Substitutions in a nanobody against a dinitrogenase iron-molybdenum cofactor biosynthesis domain protein

Target, a dinitrogenase iron-molybdenum cofactor biosynthesis domain-containing protein: MKRIALSTFNNRISSRLDSADEIQILTLKDKLVKKTETIRIIPSSPLDKIQQILELNPDVLICGGLTQLCDSKLKNSKINVIPWVKGNTEEVLKEFIEGRLSETELTSEKIN

Starting nanobody: QVQLVESGGGLVQPGGSLRLSCAASGFTSFLQAMGWYRQAPGKQRELVARFLMWGGIDYADSVKGRFTISGDNAKNTVYLQMNSLKPEDTAVYYCNAELISLRGTGEPKDYWGQGTQVTVSS

The predicted pose of the binder on its target:
């Protein structure tokens, strides 16, 4: 069982992780979604939001943009972070399950 | 409401072939898997073949190389081509669709057709 977290807003990946207020967690087994959960992030500082995500303990976090500070905190965890992702939840999940997101699908021009 | 319409069952001699079809309609959440299960008298229902909409195909070991599942996405239809049929393939074959909501909190729901009899006998 693998737990995939998506930072979302209105059924899309939130453009910034530190401004996301919902995390969708999908539990996957054998390329099938076995459970969905939507969890609200308590309004707080960016680092406190990251701590809440860490406590959810997902295997993978798919998100939009993140600051260097948030990235550093996430990199000290066991979470596989796939940042700078755009799109609606269905499209993003499809790309992930088919292995196209985890193959370092980065835009050719990063936003700093 | 979800509807599954099956066709293609029947009586066939060993070594013969049949083609099953199943069309799904009326779903309002994501259709993540569609395929076929079978149940012989006195046995539990078992997976035969299923198409995963996220990608991939699952086959039971007992049918690999003999059965082929395919799909027509435009019609939300899956087909099961059954070749080299054996008496042990005799069963009621059920179409299955598994739906999941990708938002909120939920678990997958299975929907079943009425079943179609496949009989392999001389």
């Amino acid at each position: 069982m693998k737990r995939i977290a998506l930072s979302t807003f209105n059924n899309r990946i939130s453009s910034r992780l530190d401004s996301a207020d919902e995390i969708q967690i999908l539990t996957l087994k054998d390329k099938l979604v076995k459970k969905t959960e939507t969890i609200r992030i308590i309004p707080s500082s960016p680092l406190d939001k990251i701590q809440q995500i860490l406590e959810l303990n997902p295997d993978v976090l798919i998100c939009g943009g993140l600051t260097q500070l948030c990235d550093s905190k996430l990199k000290n965890s066991k979470i596989n972070v796939i940042p700078w992702v755009k799109g609606n939840t269905e499209e993003v999940l499809k790309e992930f399950i088919e292995g196209r997101l985890s193959e370092t699908e980065l835009t050719s021009e990063k936003i700093n | 409401q979800v509807q599954l319409v099956e066709s293609g069952g029947g009586l066939v001699q060993p070594g013969g072939s049949l083609r099953l079809s199943c069309a799904a309609s009326g779903f309002t959440s994501f259709l993540q898997a569609m395929g076929w299960y079978r149940q012989a008298p006195g046995k539990q229902r078992e997976l035969v073949a299923r198409f995963l909409m996220w990608g991939g195909i699952d086959y039971a070991d007992s049918v690999k190389g003999r059965f082929t599942i395919s799909g027509d996405n435009a019609k939300n239809t899956v087909y099961l081509q059954m070749n080299s049929l054996k008496p042990e393939d005799t069963a009621v074959y059920y179409c299955n669709a598994e739906l999941i909501s990708l938002r909120g909190t939920g678990e997958p729901k299975d929907y079943w057709g009425q079943g179609t009899q496949v009989t392999v006998s001389s």

The site combined a stretch of target strand, L32 to T38, with a neighbouring helix bearing E90, L93, K94 and I97. The binder's CDR3 ran along the strand, hydrogen bonding to T36 and T38 through its backbone, while F30 and Q32 of CDR1 and L52 and W54 of CDR2 met the helix and the start of the strand. Residues are numbered sequentially along each chain, not by an antibody scheme.

Every structure and binding outcome here was predicted computationally, and none was measured. Each mutant was made from the baseline, the best design up to that point, and compared with it.

The binder was first modified by G to E at position 55, and its predicted affinity fell. The CDR2 glycine had grazed the target's K31 and E98, and the glutamate only brushed K31. An acid near the target's D30 and E98 may have been unwelcome, or the loop may have needed glycine's flexibility.

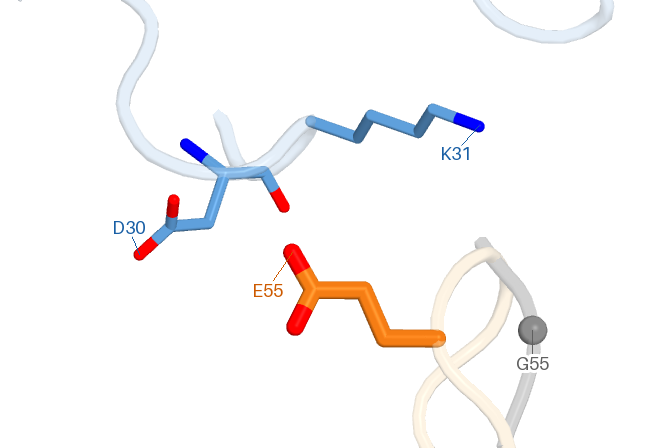
G to E at position 55 near target D30 and K31, with the old binder laid onto the new pose, the old residue gray, the new one orange and the target's residues blue. Here and below, any dashes link polar atoms that lie close in one sampled model; only those that persist from model to model count as bonds in the text.

With W to R at position 54, the binder was predicted to bind far more weakly than the baseline. The tryptophan had rested against the target's V33, L93, K94 and I97, whereas the mutant could not be placed reliably. A positive charge probably suited neither that largely nonpolar patch nor the nearby lysine.

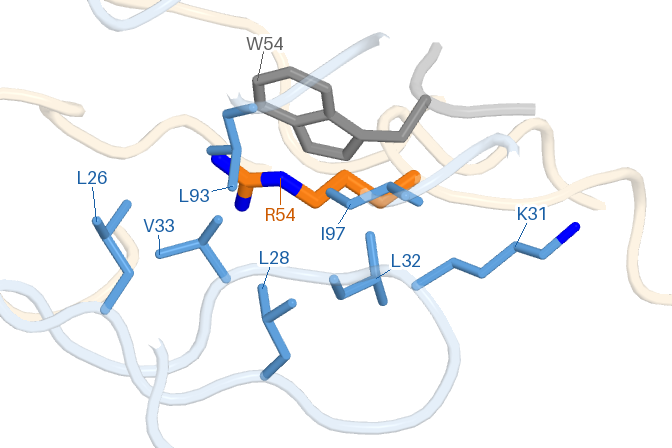
W to R at position 54, laid onto the earlier pose, with target V33, L93 and I97.

Introducing I to L at position 100 decreased the predicted affinity. Both side chains lay against the target's V33 and T36, and the binder's R103 and T105 even gained contacts, so the contacts did not explain the loss. Isoleucine's beta branch may have fitted the strand better.

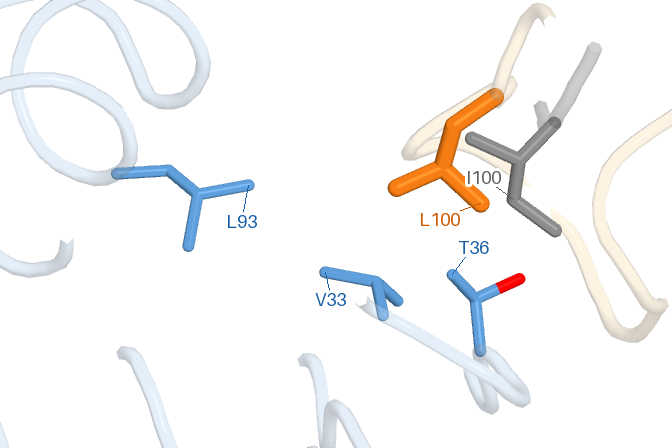
I to L at position 100, with target V33, T36 and L93.

F to L at position 30 was probably indistinguishable from the baseline in modelled binding. Leucine hardly reached the target's E90, which the ring had leaned on, and the binder's G104 lost a backbone hydrogen bond to T38. New contacts from the binder's W54 and L102 may have compensated. Phenylalanine stayed.

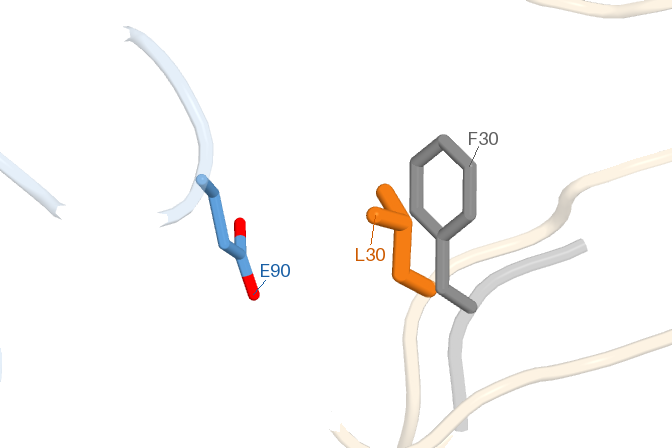
F to L at position 30, beside target E90.

After T to D at position 105, predicted binding improved. The CDR3 threonine had only skimmed the target's T36, E37 and T38, but aspartate hydrogen bonded to the backbone of T38. A short carboxylate is a good acceptor for an exposed backbone amide, and it plausibly secured this end of the loop. This mutant became the baseline.

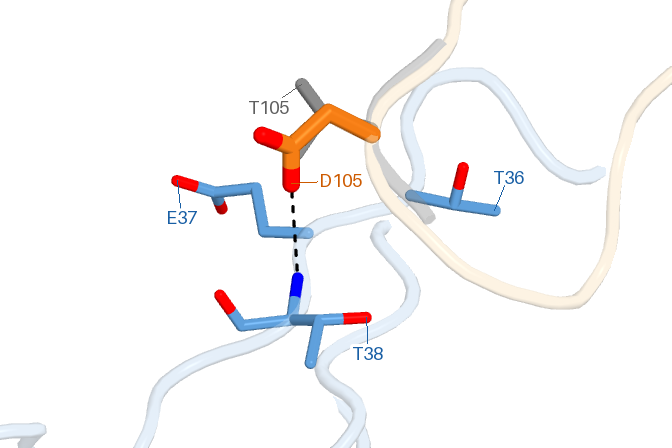
T to D at position 105, with target T36, E37 and T38.

The P to D mutant at position 108 had, by prediction, a far lower affinity. Proline had sat against the target's K34, and although an acid might seem a natural partner for lysine, no dependable complex emerged. The ring may have been needed to hold CDR3 in shape.

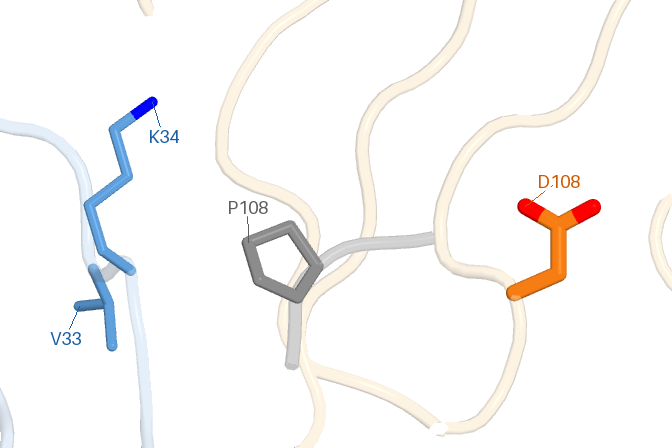
P to D at position 108, laid onto the earlier pose, with target V33 and K34.

Next came W to Y at position 54, and the computed affinity rose. Tryptophan had covered the target's L93, K94 and I97; tyrosine lay against K94 and E98 and hydrogen bonded to K94. The binder's F30 also gained contact with L93 and K94, and I100 with K35, so the smaller ring may have let the whole binder settle closer. Tyrosine was carried forward alongside D105.

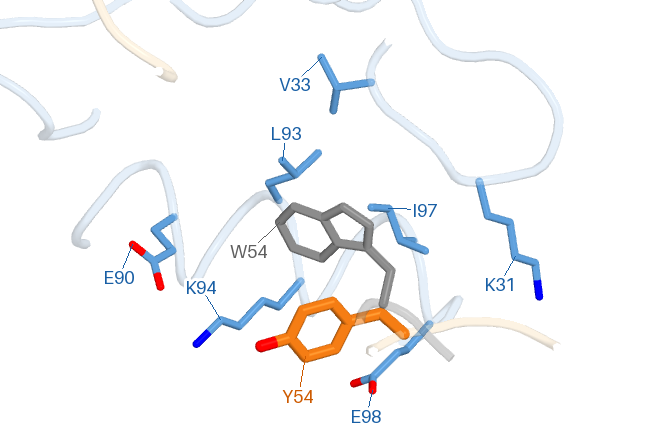
W to Y at position 54, with target L93, K94, I97 and E98.

With Y to M at position 54, the binder was expected to bind about as strongly as the baseline. Methionine gave up the hydrogen bond and spread over the target's L93, K94 and I97, while the binder's F30 lost L93. Nonpolar contact could apparently stand in for tyrosine's polar one. The baseline was unchanged.

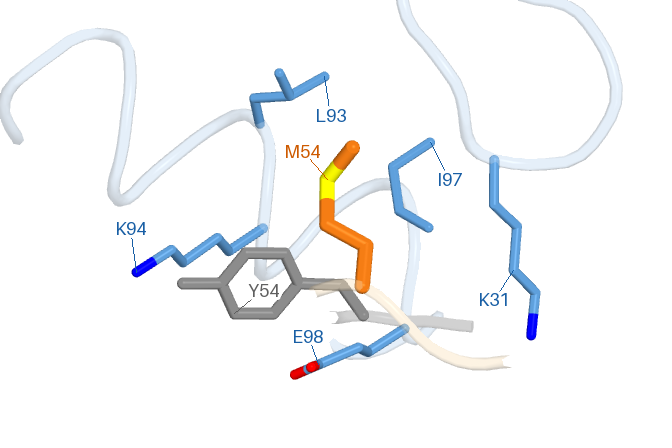
Y to M at position 54, with target L93, K94, I97 and E98.

Introducing G to L at position 106 lowered the modelled affinity. The main chain still paired with the target's T36, and the leucine side chain found no partner. The binder's I100 lost K35, and R103 traded its contact with N11 for a salt bridge to the target's E22. A greasy group with nothing to bury against may have unsettled the loop.

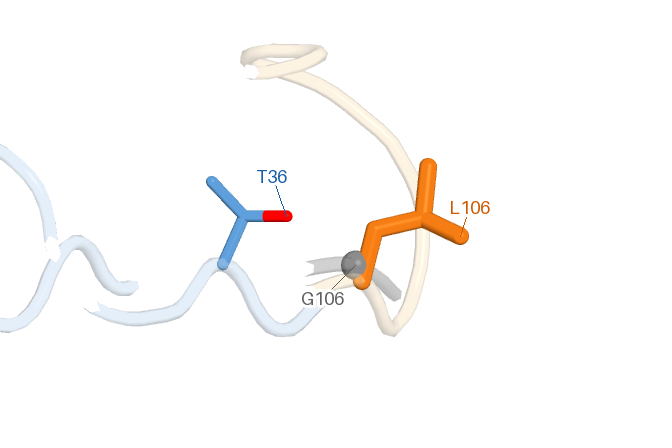
G to L at position 106, beside target T36.

L to V at position 52 probably made no difference to predicted binding. Either CDR2 side chain rested on the target's L32, suggesting that a modest aliphatic group sufficed. Leucine was retained.

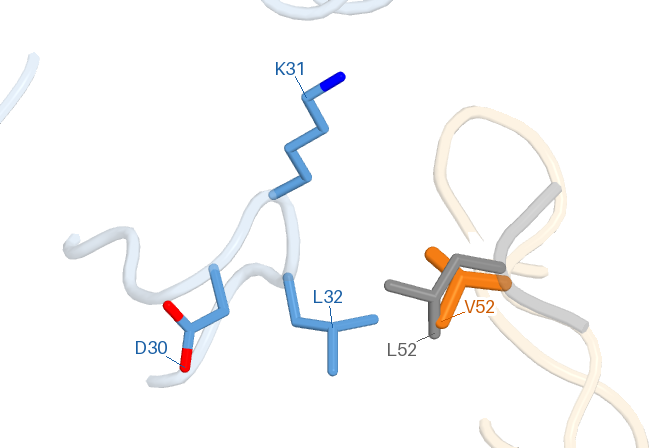
L to V at position 52, with target D30, K31 and L32.

After E to V at the binder's position 98, computed binding remained comparable. This CDR3 glutamate had only grazed the target's L32, and valine made no persistent contact. The binder's L102 lost L26 and G104 lost its backbone pairing with T38, at no evident cost. The substitution was not kept.

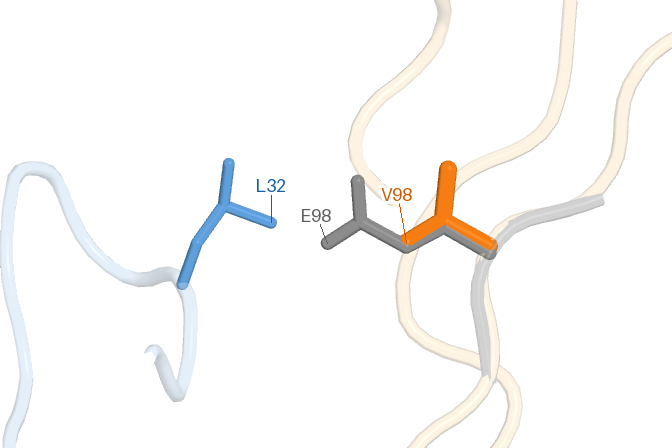
E to V at binder position 98, near target L32.

The L to H mutant at position 102 appeared in the prediction to have a much lower affinity. Leucine had bridged the target's sheet and helix through L26, E90 and L93, but histidine kept only E90. The binder's F30, L52 and I100 each lost contact too, although Y54 gained I97. A flat, polar ring was probably a poor filling for this hydrophobic recess.

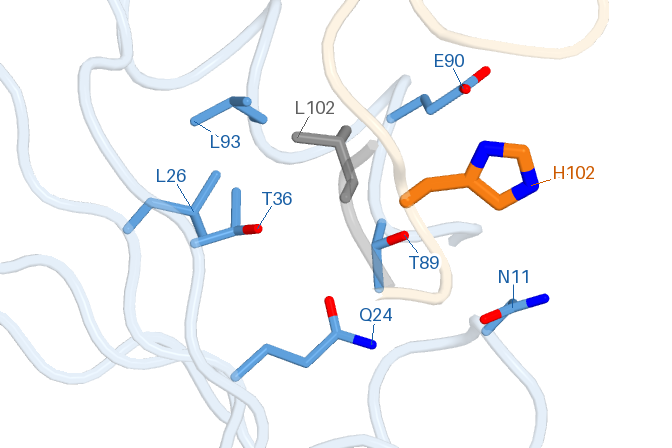
L to H at position 102, with target L26, E90 and L93.

The binder was then altered by S to G at position 101, and its predicted affinity held steady. The hydrogen bond to the target's T36 came from the main chain, so glycine kept it. The binder's R103 lost N11 and G104 lost its pairing with T38, with no clear penalty. Serine stayed.

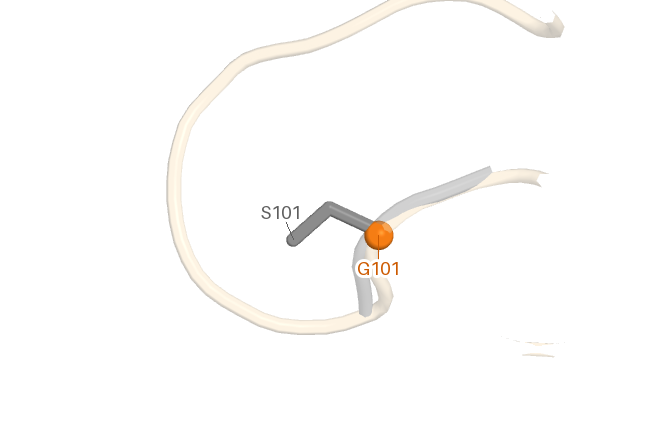
S to G at position 101, with no target residue close enough to be drawn.

With G to K at position 106, modelled binding was about as strong as the baseline's. The backbone pairing with the target's T36 survived, and the binder's R103 again exchanged N11 for E22. So glycine was not essential, though it was kept. Unlike leucine, lysine is comfortable in solvent and left the binder's I100 against K35, either of which might account for the difference.

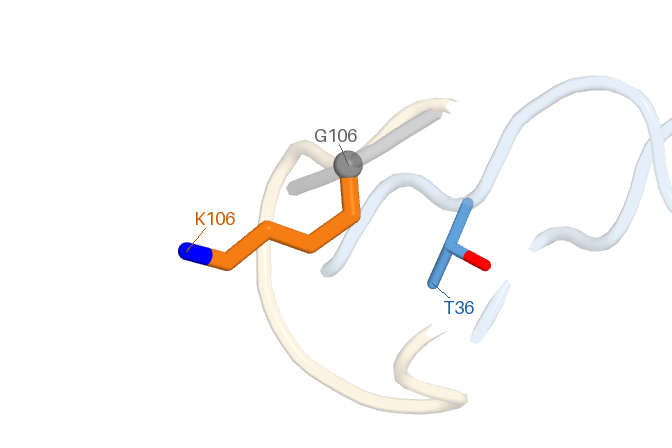
G to K at position 106, beside target T36.

Introducing Q to W at position 32 sharply decreased the predicted affinity. The binder's glutamine had fitted against the target's L32 and V33 and hydrogen bonded to the V33 backbone. The mutant yielded no trustworthy pose, perhaps because an indole was too bulky to reproduce that close fit at the strand edge.

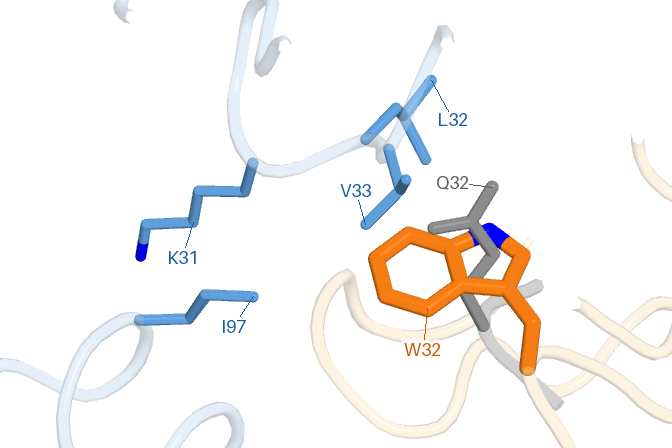
Q to W at binder position 32, laid onto the earlier pose, with target L32, V33 and I97.

Y to L at position 54 looked about equal to the baseline in predicted binding. Like methionine, leucine replaced the hydrogen bond with contact across the target's L93, K94 and I97. Taken together, the substitutions here suggested a preference for an uncharged, fairly hydrophobic side chain smaller than tryptophan. Tyrosine remained.

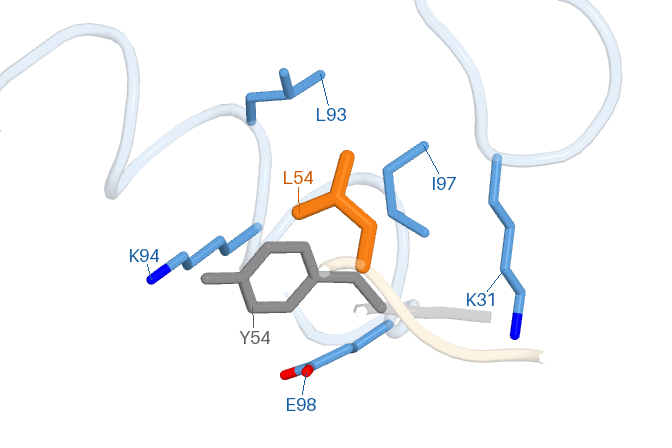
Y to L at position 54, with target L93, K94, I97 and E98.

After R to S at position 103, computed binding improved. Arginine had leaned on the target's N11, whereas serine only brushed N11, Q24, T36 and T38, and the binder's G104 lost its backbone pairing with T38. The contacts did not explain the gain, though confining a long, charged side chain may have cost more than it returned. This mutant became the baseline.

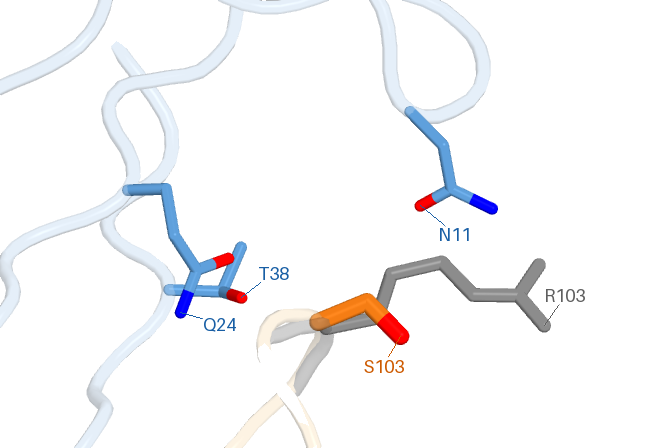
R to S at position 103, with target N11, Q24 and T38.

The I to Y mutant at position 100 had a far lower predicted affinity. Isoleucine had lain along the target's V33, K35 and T36; tyrosine kept V33 but reached to L93 instead. The binder's L102 and P108 gained contacts, yet F30 lost L93 and K94, and L52 lost L32. The ring may have wedged the surfaces apart, and with the leucine result this pointed to a strict shape requirement.

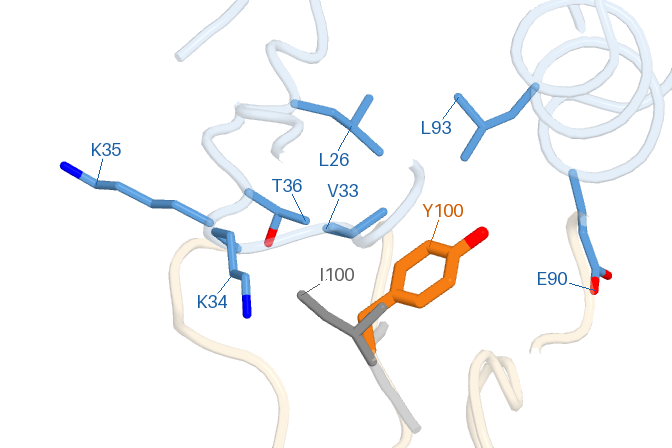
I to Y at position 100, with target V33, K35, T36 and L93.

The binder was modified by P to W at position 108, and its predicted affinity fell steeply. Tryptophan kept contact with the target's K34 and added a backbone hydrogen bond to it, and the binder's E98 formed a salt bridge with the same lysine. However, the binder's F30 lost L93 and K94, and I100 lost K35. As with aspartate, removing proline may have disturbed a loop shape on which the wider interface depended.

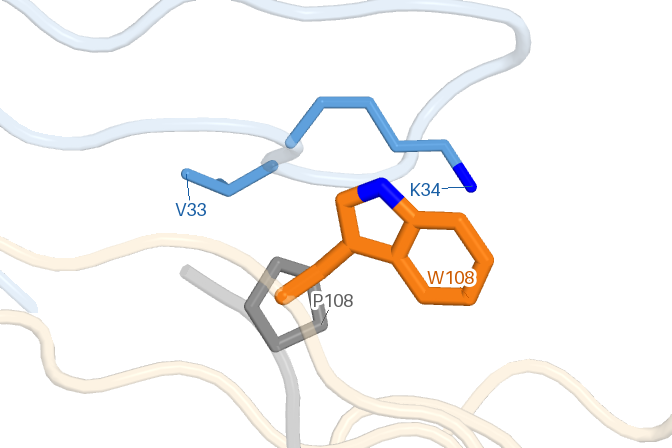
P to W at position 108, with target V33 and K34.

The best design overall combined T to D at position 105, W to Y at position 54 and R to S at position 103. It was predicted to bind far better than the starting nanobody, with a confidently modelled interface.

Final nanobody: QVQLVESGGGLVQPGGSLRLSCAASGFTSFLQAMGWYRQAPGKQRELVARFLMYGGIDYADSVKGRFTISGDNAKNTVYLQMNSLKPEDTAVYYCNAELISLSGDGEPKDYWGQGTQVTVSS

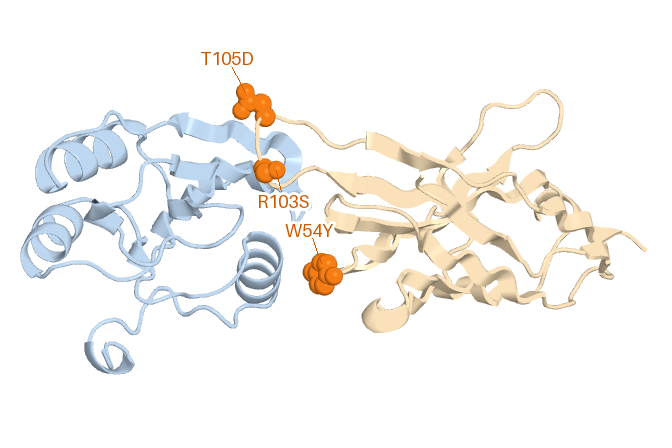
The whole final complex, with the target pale blue, the binder pale orange and the side chains that differ from the start as orange spheres.

The predictions favored a binder whose CDR3 backbone followed the target's strand at T36 and T38 while compact hydrophobic side chains filled the surface between sheet and helix. That meant isoleucine at 100 against target V33, K35 and T36, leucine at 102 against L26 and L93, and proline at 108 beside K34. The strand's backbone was best met by glutamine at 32, bonding to V33, and aspartate at 105, bonding to T38. Tyrosine, methionine or leucine at 54 suited the helix around K94, and serine was preferred to arginine at 103. Binder positions 30, 52, 98 and 101 tolerated the substitutions tried. The changes to avoid, by these predictions, were large rings at 32 or 100, even the leucine isomer at 100, histidine at 102, arginine at 54, glutamate at 55, leucine at 106 and loss of the proline at 108.